# Shaping a minibinder for succinate dehydrogenase assembly factor 2

The binder covers a largely helical surface of mitochondrial succinate dehydrogenase assembly factor 2, where aromatic side chains lie among aliphatic and charged neighbours.

Target sequence: MPENGPNPYIERPNEGITEKRARLLYQSRKRGMSENGLILSTFAAKYLSSFDKDQLVLYDKLINIPSNDWDLFYWATGVKETPSEFQNEIMELLKKHVKNEAKETRYRQPDLY

Starting minibinder, 65 residues: DPLSAEERAERERMERFAFRLLDNLARESGLSPEELARLVMKALGNFVEAPFLRRVIRRYFRRNQ

Backbone model:
């Protein structure tokens, strides 16, 4: 038997990878801070379709475990250090996204769909 | 060179966000104005051009004198 189960993150029962990806796309758009909504919605649009199950779980934890949306912004922009529990490939990809691509997207609002 | 109405609205929104960011950082720590400016440049330098952001930061500290 594995040692103790995961920390407070509990995967949703009966959620397949397709459903998880769709849920995370929705949650990326629905943030308390609109600035995070723009960052995460553009990140999700670029990357979520290519994430495997393990990457989706890491992203799920990142956007759903923290209780304060300011913290996510601080970590992604480097204003505060990322806690060890979120130091992973998804956070590094998000930091790269914020540094190199979000600037152009955020400065000019996306046009109509 | 004048900005379009849409670009001006976006810059005003970013200025309001920068003020909220400055307020939040200043409340959490006793950082000097220089340290606050550095953190805001780090946080928002990927979102807006540096000359605009420096003007916003200067305006913030004038309002809080």
């Amino acid at each position: 038997m594995p040692e103790n189960g995961p920390n407070p993150y509990i995967e949703r029962p009966n959620e397949g990878i397709t459903e998880k990806r769709a849920r995370l796309l929705y949650q990326s758009r629905k943030r308390g801070m609109s600035e995070n909504g723009l960052i995460l919605s553009t990140f999700a649009a670029k990357y979520l379709s290519s994430f495997d199950k393990d990457q989706l779980v890491l992203y799920d934890k990142l956007i759903n475990i923290p209780s304060n949306d300011w913290d996510l912004f601080y970590w992604a922009t480097g204003v505060k250090e990322t806690p060890s529990e979120f130091q992973n490939e998804i956070m590094e990809l998000l930091k790269k996204h914020v540094k190199n691509e979000a600037k152009e997207t955020r400065y000019r609002q996306p046009d109509l769909y | 060179d004048p900005l379009s109405a849409e670009e001006r609205a976006e810059r005003e929104r970013m200025e309001r966000f920068a003020f909220r960011l400055l307020d939040n950082l200043a409340r959490e720590s006793g950082l000097s104005p220089e340290e606050l400016a550095r953190l805001v440049m780090k946080a928002l330098g990927n979102f807006v051009e540096a000359p605009f952001l420096r003007r916003v930061i200067r305006r913030y500290f004038r309002r809080n004198q």

Binder helix 1 lies across target W70, F73 and Y74, while helix 2 reaches target I39, V79 and V98. All structures and binding effects here are computed predictions, not measurements. Each mutant is made from, and compared with, the best design so far, called the template. Residues belong to the binder unless assigned to the target.

## Mutant 1

Q: What does K42R + F47R + E49F do?

A: It is predicted to weaken binding. K42 hydrogen-bonds to the backbone of target G78, and F47 rests against target I39, V98 and R106. The mutant cannot be placed reliably, perhaps because arginine suits that partly nonpolar patch poorly.

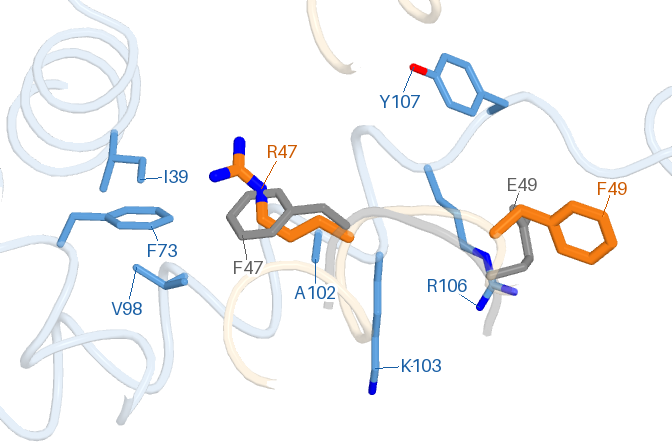
F47R + E49F near target I39, V98 and R106, with old side chains gray, new ones orange and target residues blue. The close-ups each come from a single predicted structure, whose polar contacts are dashed; the text follows the consensus of the predictions, so the two can differ.

## Mutant 2

Q: How does E10N + R13F + L44R + N46S fare?

A: It is a poorer predicted binder, with an uncertain placement. In the template, E10 meets target Y107 and L44 grazes target F73. Arginine beside that ring may be unfavourable, but no mutation is isolated.

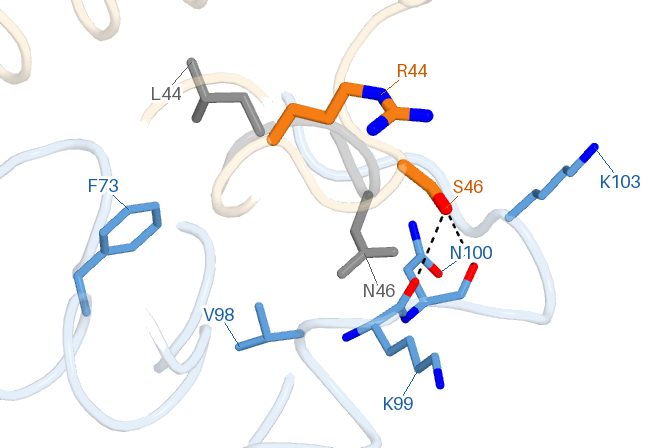
N46S + L44R near target F73, V98 and K103.

## Mutant 3

Q: What follows from Y60W alone?

A: Predicted binding is greatly reduced, and no dependable complex emerges. Y60, on helix 3, has no lasting contact with the target, so the contacts do not explain this.

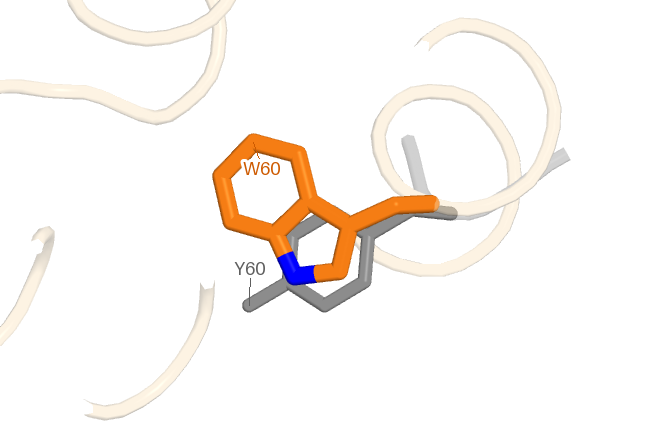
Y60W overlaid on the template, with no target residue close enough to draw.

## Mutant 4

Q: How does E7L + F17L compare?

A: It comes out far behind in the prediction. E7 makes no stable contact, whereas F17 on helix 1 nestles among target M33, E35, W70 and F73. Leucine probably fills that space less well, though the mutant's geometry is uncertain.

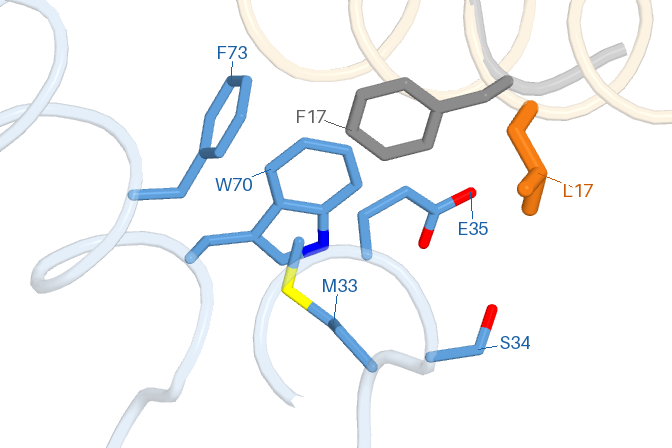
F17L overlaid on the template, near target M33, E35, W70 and F73.

## Mutant 5

Q: What happens with E10R + N24H + G45P?

A: It is expected to be a weaker binder. N24 lies against target W70 and hydrogen-bonds to target Y74, but the mutant's contacts cannot be trusted. Proline may distort helix 2, although its effect cannot be separated from the others.

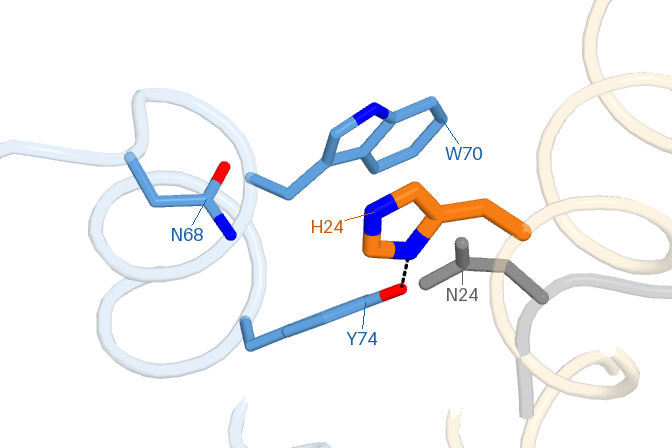
N24H near target N68, W70 and Y74.

## Mutant 6

Q: Where does E10H + L21M + M41L land?

A: It comes out ahead in the prediction and becomes the template. Like leucine, M21 touches target W70 and Y74, but it trades target F73 for V79, perhaps helped by its longer, flexible chain. Position 10 moves from target Y107 to T105, and L41 stays off the interface.

On helix 2, A43 gains target T77, L44 settles against target F73, and the G45 backbone hydrogen-bonds to target R106. The credit belongs to the combination.

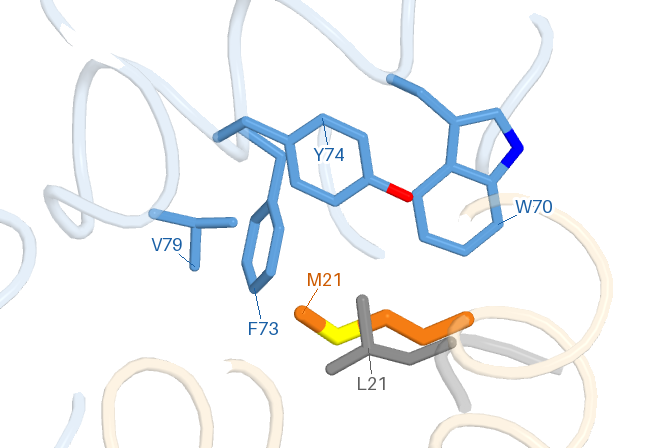
L21M near target W70, F73, Y74 and V79.

## Mutant 7

Q: What does N24A do by itself?

A: It is predicted to weaken binding sharply, and the docking becomes unreliable. Alanine's side chain cannot hydrogen-bond to target Y74 and offers less surface to target W70, suggesting that these contacts help anchor helix 1.

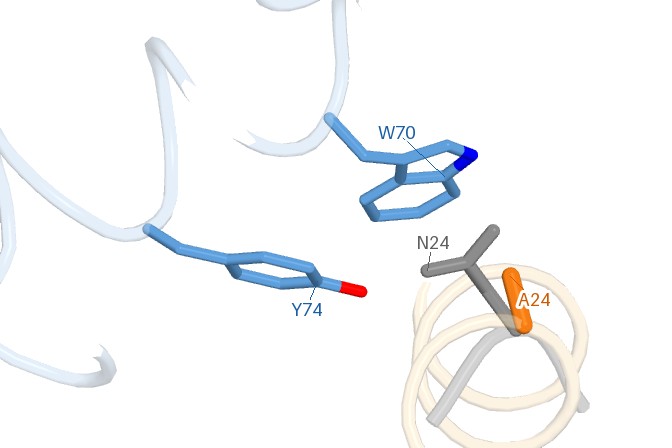
N24A overlaid on the template, near target W70 and Y74.

## Mutant 8

Q: And M21N?

A: This is a much poorer predicted binder, with no clear placement. M21 lies among target W70, Y74 and V79. Short, polar asparagine would probably shed water there without finding good hydrogen bonds in return.

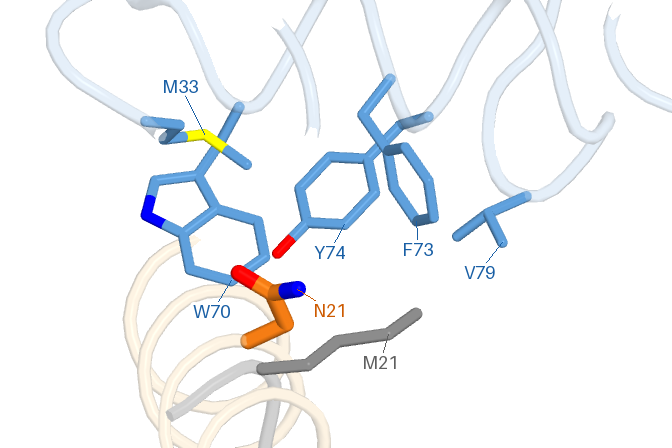
M21N overlaid on the template, near target W70, Y74 and V79.

## Mutant 9

Q: How does E6N + L25R + A43D perform?

A: Predicted binding is strongly reduced. L25 leans on target Y74, and A43 on target F73 and T77. The new arrangement is unresolved, but burying charge at these largely nonpolar contacts is plausibly costly.

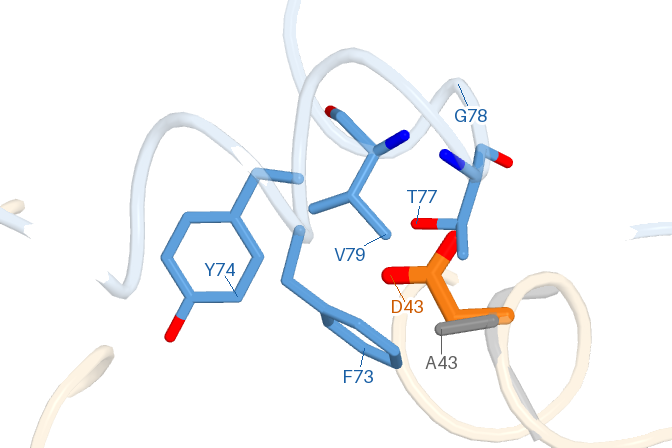
A43D overlaid on the template, near target F73, T77 and V79.

## Mutant 10

Q: What comes of L44F + N46D + F47Q?

A: It falls behind in the prediction. F44 still meets target F73 and Q47 still meets target A102, but position 46 loses its backbone hydrogen bond to target R106 and only brushes target A102. That loss, or the more polar face of helix 2, may be responsible.

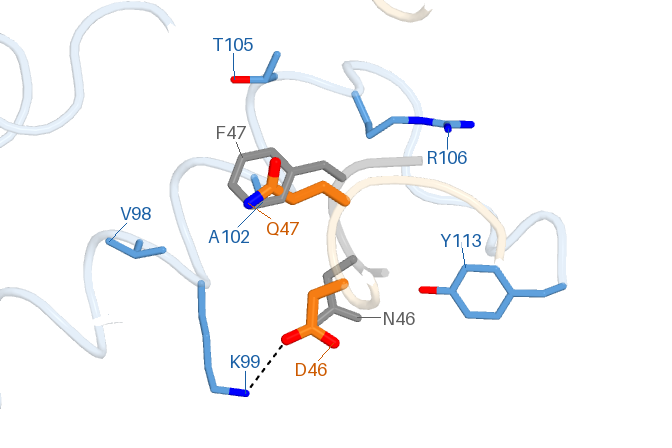
F47Q + N46D near target V98, A102 and R106.

## Mutant 11

Q: What about E6N + V48Q?

A: It is expected to be a far weaker binder and has no reliable placement. E6 makes no persistent contact and loop residue V48 only skims target R106, so the contacts leave this unexplained.

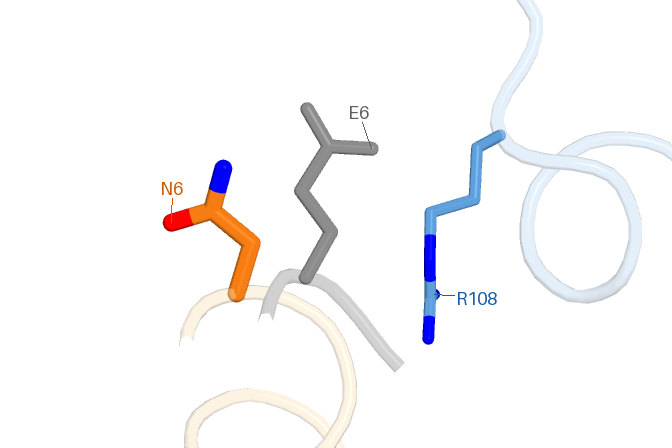
E6N overlaid on the template, near target R108.

## Mutant 12

Q: How does R20P + M21I + N24V + F47I turn out?

A: Predicted binding is severely reduced, leaving the complex ill defined. Proline cannot keep R20's salt bridge to target E35 and may kink helix 1, while valine cannot keep the hydrogen bond to target Y74. Either isoleucine could also contribute.

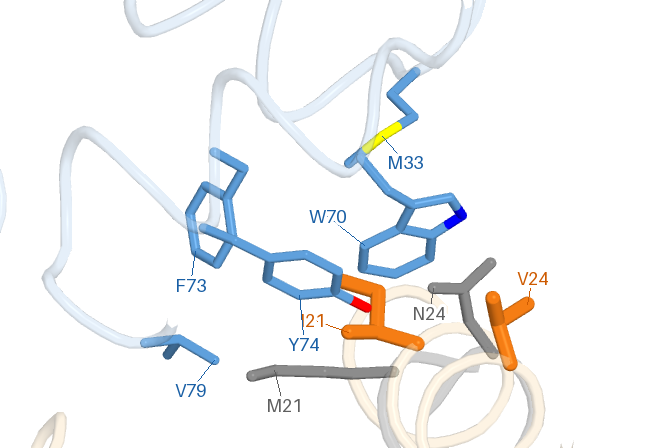
M21I + N24V overlaid on the template, near target W70, Y74 and V79.

## Mutant 13

Q: What is the effect of E7Y + N24W + L25M + N46D?

A: The result is a far poorer predicted binder whose position is uncertain. N24 and L25 both meet target Y74, where bulky tryptophan may not fit. N46D, shared with mutant 10, is another suspect.

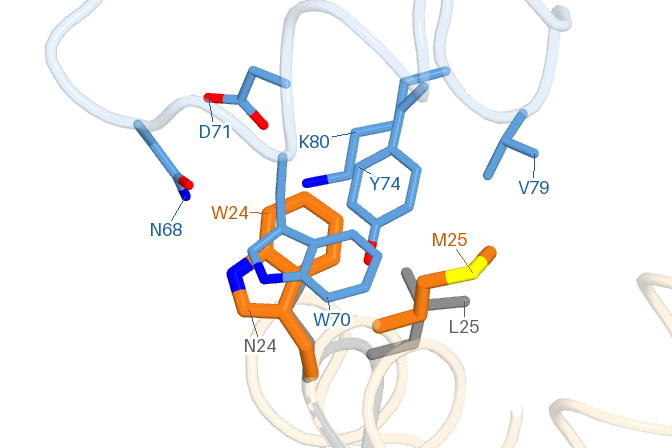
N24W + L25M overlaid on the template, near target W70, Y74 and K80.

## Mutant 14

Q: How does N24H + N46I fare?

A: Predicted binding is improved, and both mutations enter the template. H24 keeps the hydrogen bond to target Y74 and lays its ring against target W70 and Y74. I46 presses on target A102, replacing the backbone hydrogen bond to target R106, and F47 gains target F73.

Histidine seems to combine asparagine's bonding ability with a compact ring. Mutant 5's setback may therefore reflect its other mutations or its earlier template.

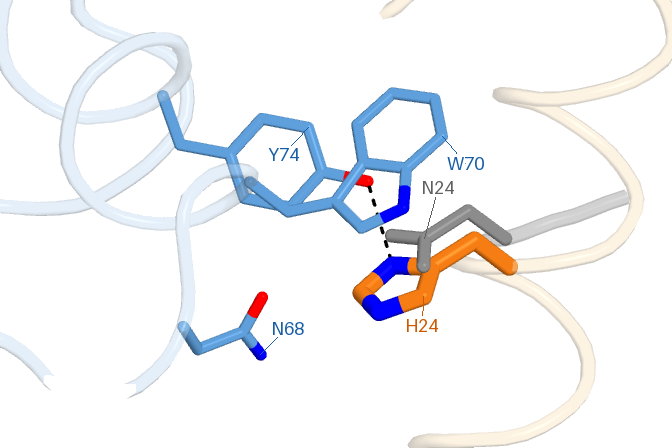
N24H beside target N68, W70 and Y74.

## Mutant 15

Q: What does A43G change?

A: It is predicted to strengthen binding and is carried forward. By now A43 only grazes target F73, T77 and V79, as does glycine, while M21 shifts contact from target F73 to V79. Glycine usually destabilizes helices, but removing a methyl group here may let neighbours settle better.

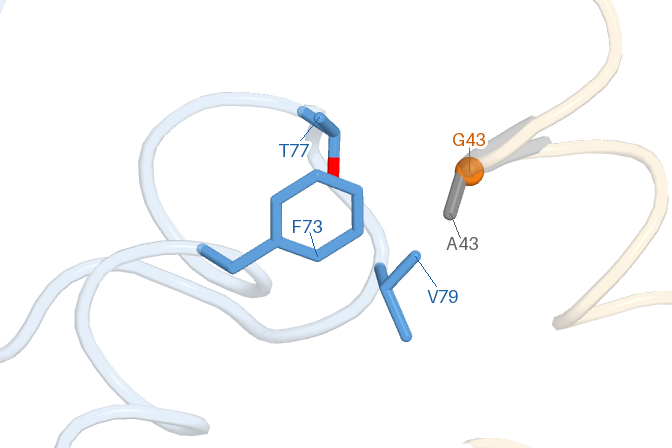
A43G near target F73, T77 and V79.

## Mutant 16

Q: Where does L31R + G43A land?

A: It finishes far behind in the prediction and cannot be docked with confidence. G43A undoes the last gain, yet mutant 14 docks with alanine there, which implicates L31R. Loop residue L31 has no regular target contact, so the interface offers no explanation.

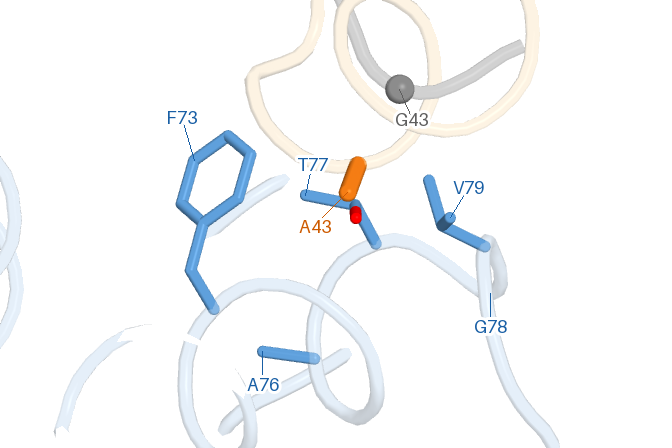
G43A overlaid on the template, near target F73, T77 and V79.

## Mutant 17

Q: What happens with F17R + I46M?

A: It is expected to be a much weaker binder. R17 forms a salt bridge with target E35 but gives up target M33, W70 and F73. M46 keeps target A102 and adds target T77. The lost aromatic packing is the likelier cause, and the new charge pair apparently cannot compensate.

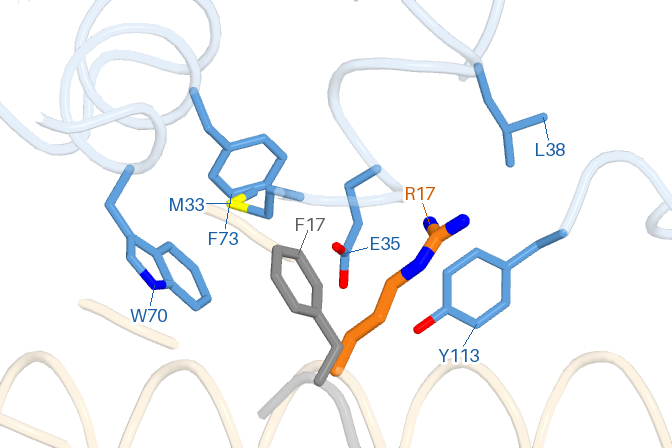
F17R near target M33, E35, W70 and F73.

## Mutant 18

Q: How does D1G + E28P + L39A + L44V compare?

A: It is a better predicted binder and becomes the template. P28 loses the salt bridge to target K80, the smaller A39 and V44 only skim target V79 and F73 respectively, and position 1 remains off the interface.

The binder shifts: K42 exchanges its hydrogen bond to target G78 for packing against target V79, I46 gains target I39 and T77, and F47 leaves target A102. Trimming helix 2 may permit this reseating, though no mutation is tested alone.

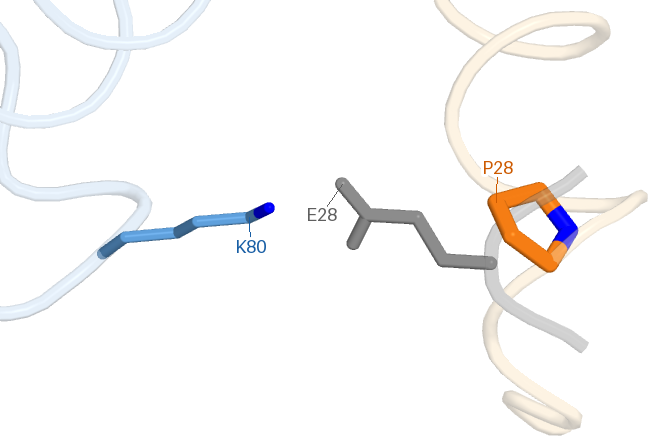
E28P near target K80.

## Mutant 19

Q: What follows from R20A + L25K + F47L + E49V?

A: Predicted binding is greatly reduced, with no trustworthy placement. Alanine cannot form the salt bridge to target E35, and lysine brings charge toward target Y74. Leucine replaces a ring seated among target E35, L38, I39 and F73. Any of these could contribute.

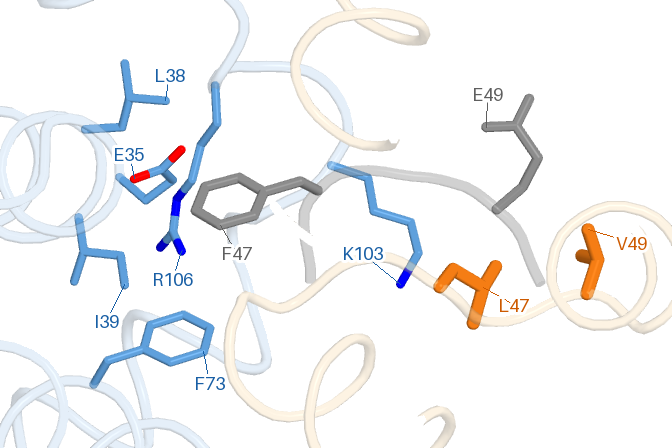
F47L + E49V overlaid on the template, near target E35, L38, I39 and F73.

## The final design

Mutant 18 is the best overall, a far better predicted binder than the start, with a confidently modelled interface. It carries D1G + E10H + L21M + N24H + E28P + L39A + M41L + A43G + L44V + N46I.

Final sequence: GPLSAEERAHRERMERFAFRMLDHLARPSGLSPEELARAVLKGVGIFVEAPFLRRVIRRYFRRNQ

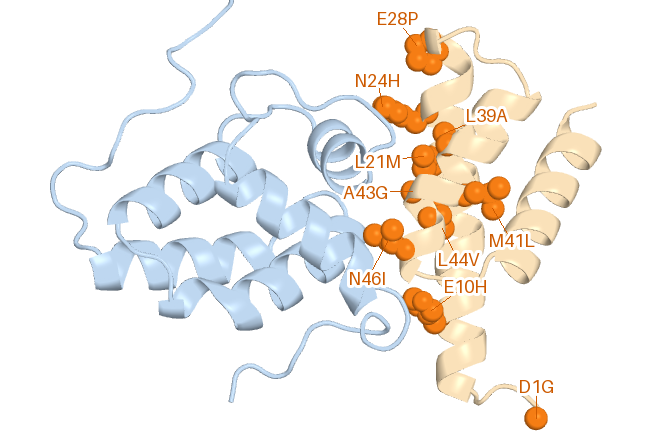
The final complex, with the target pale blue, the binder pale orange and side chains that differ from the start as orange spheres.

## What this target wants

On helix 1, the predictions favor close coverage of target W70, F73 and Y74. That means an aromatic ring at 17, nonpolar chains such as methionine at 21 and leucine at 25, and a compact hydrogen-bonding residue such as histidine at 24. R20 adds a salt bridge to target E35.

On helix 2, they favor glycine at 43, isoleucine at 46 against target I39, T77 and V98, and phenylalanine at 47 against target L38, I39 and F73. The long chain of K42 lies along target T77, G78 and V79.

Single mutations support the preferences at 21, 24 and 43, while the rest are inferred from combinations. The predictions argue against asparagine at 21, alanine at 24, charge at 17, 25, 43 or 47, and assuming that positions off the interface, such as 31 and 60, are free to change.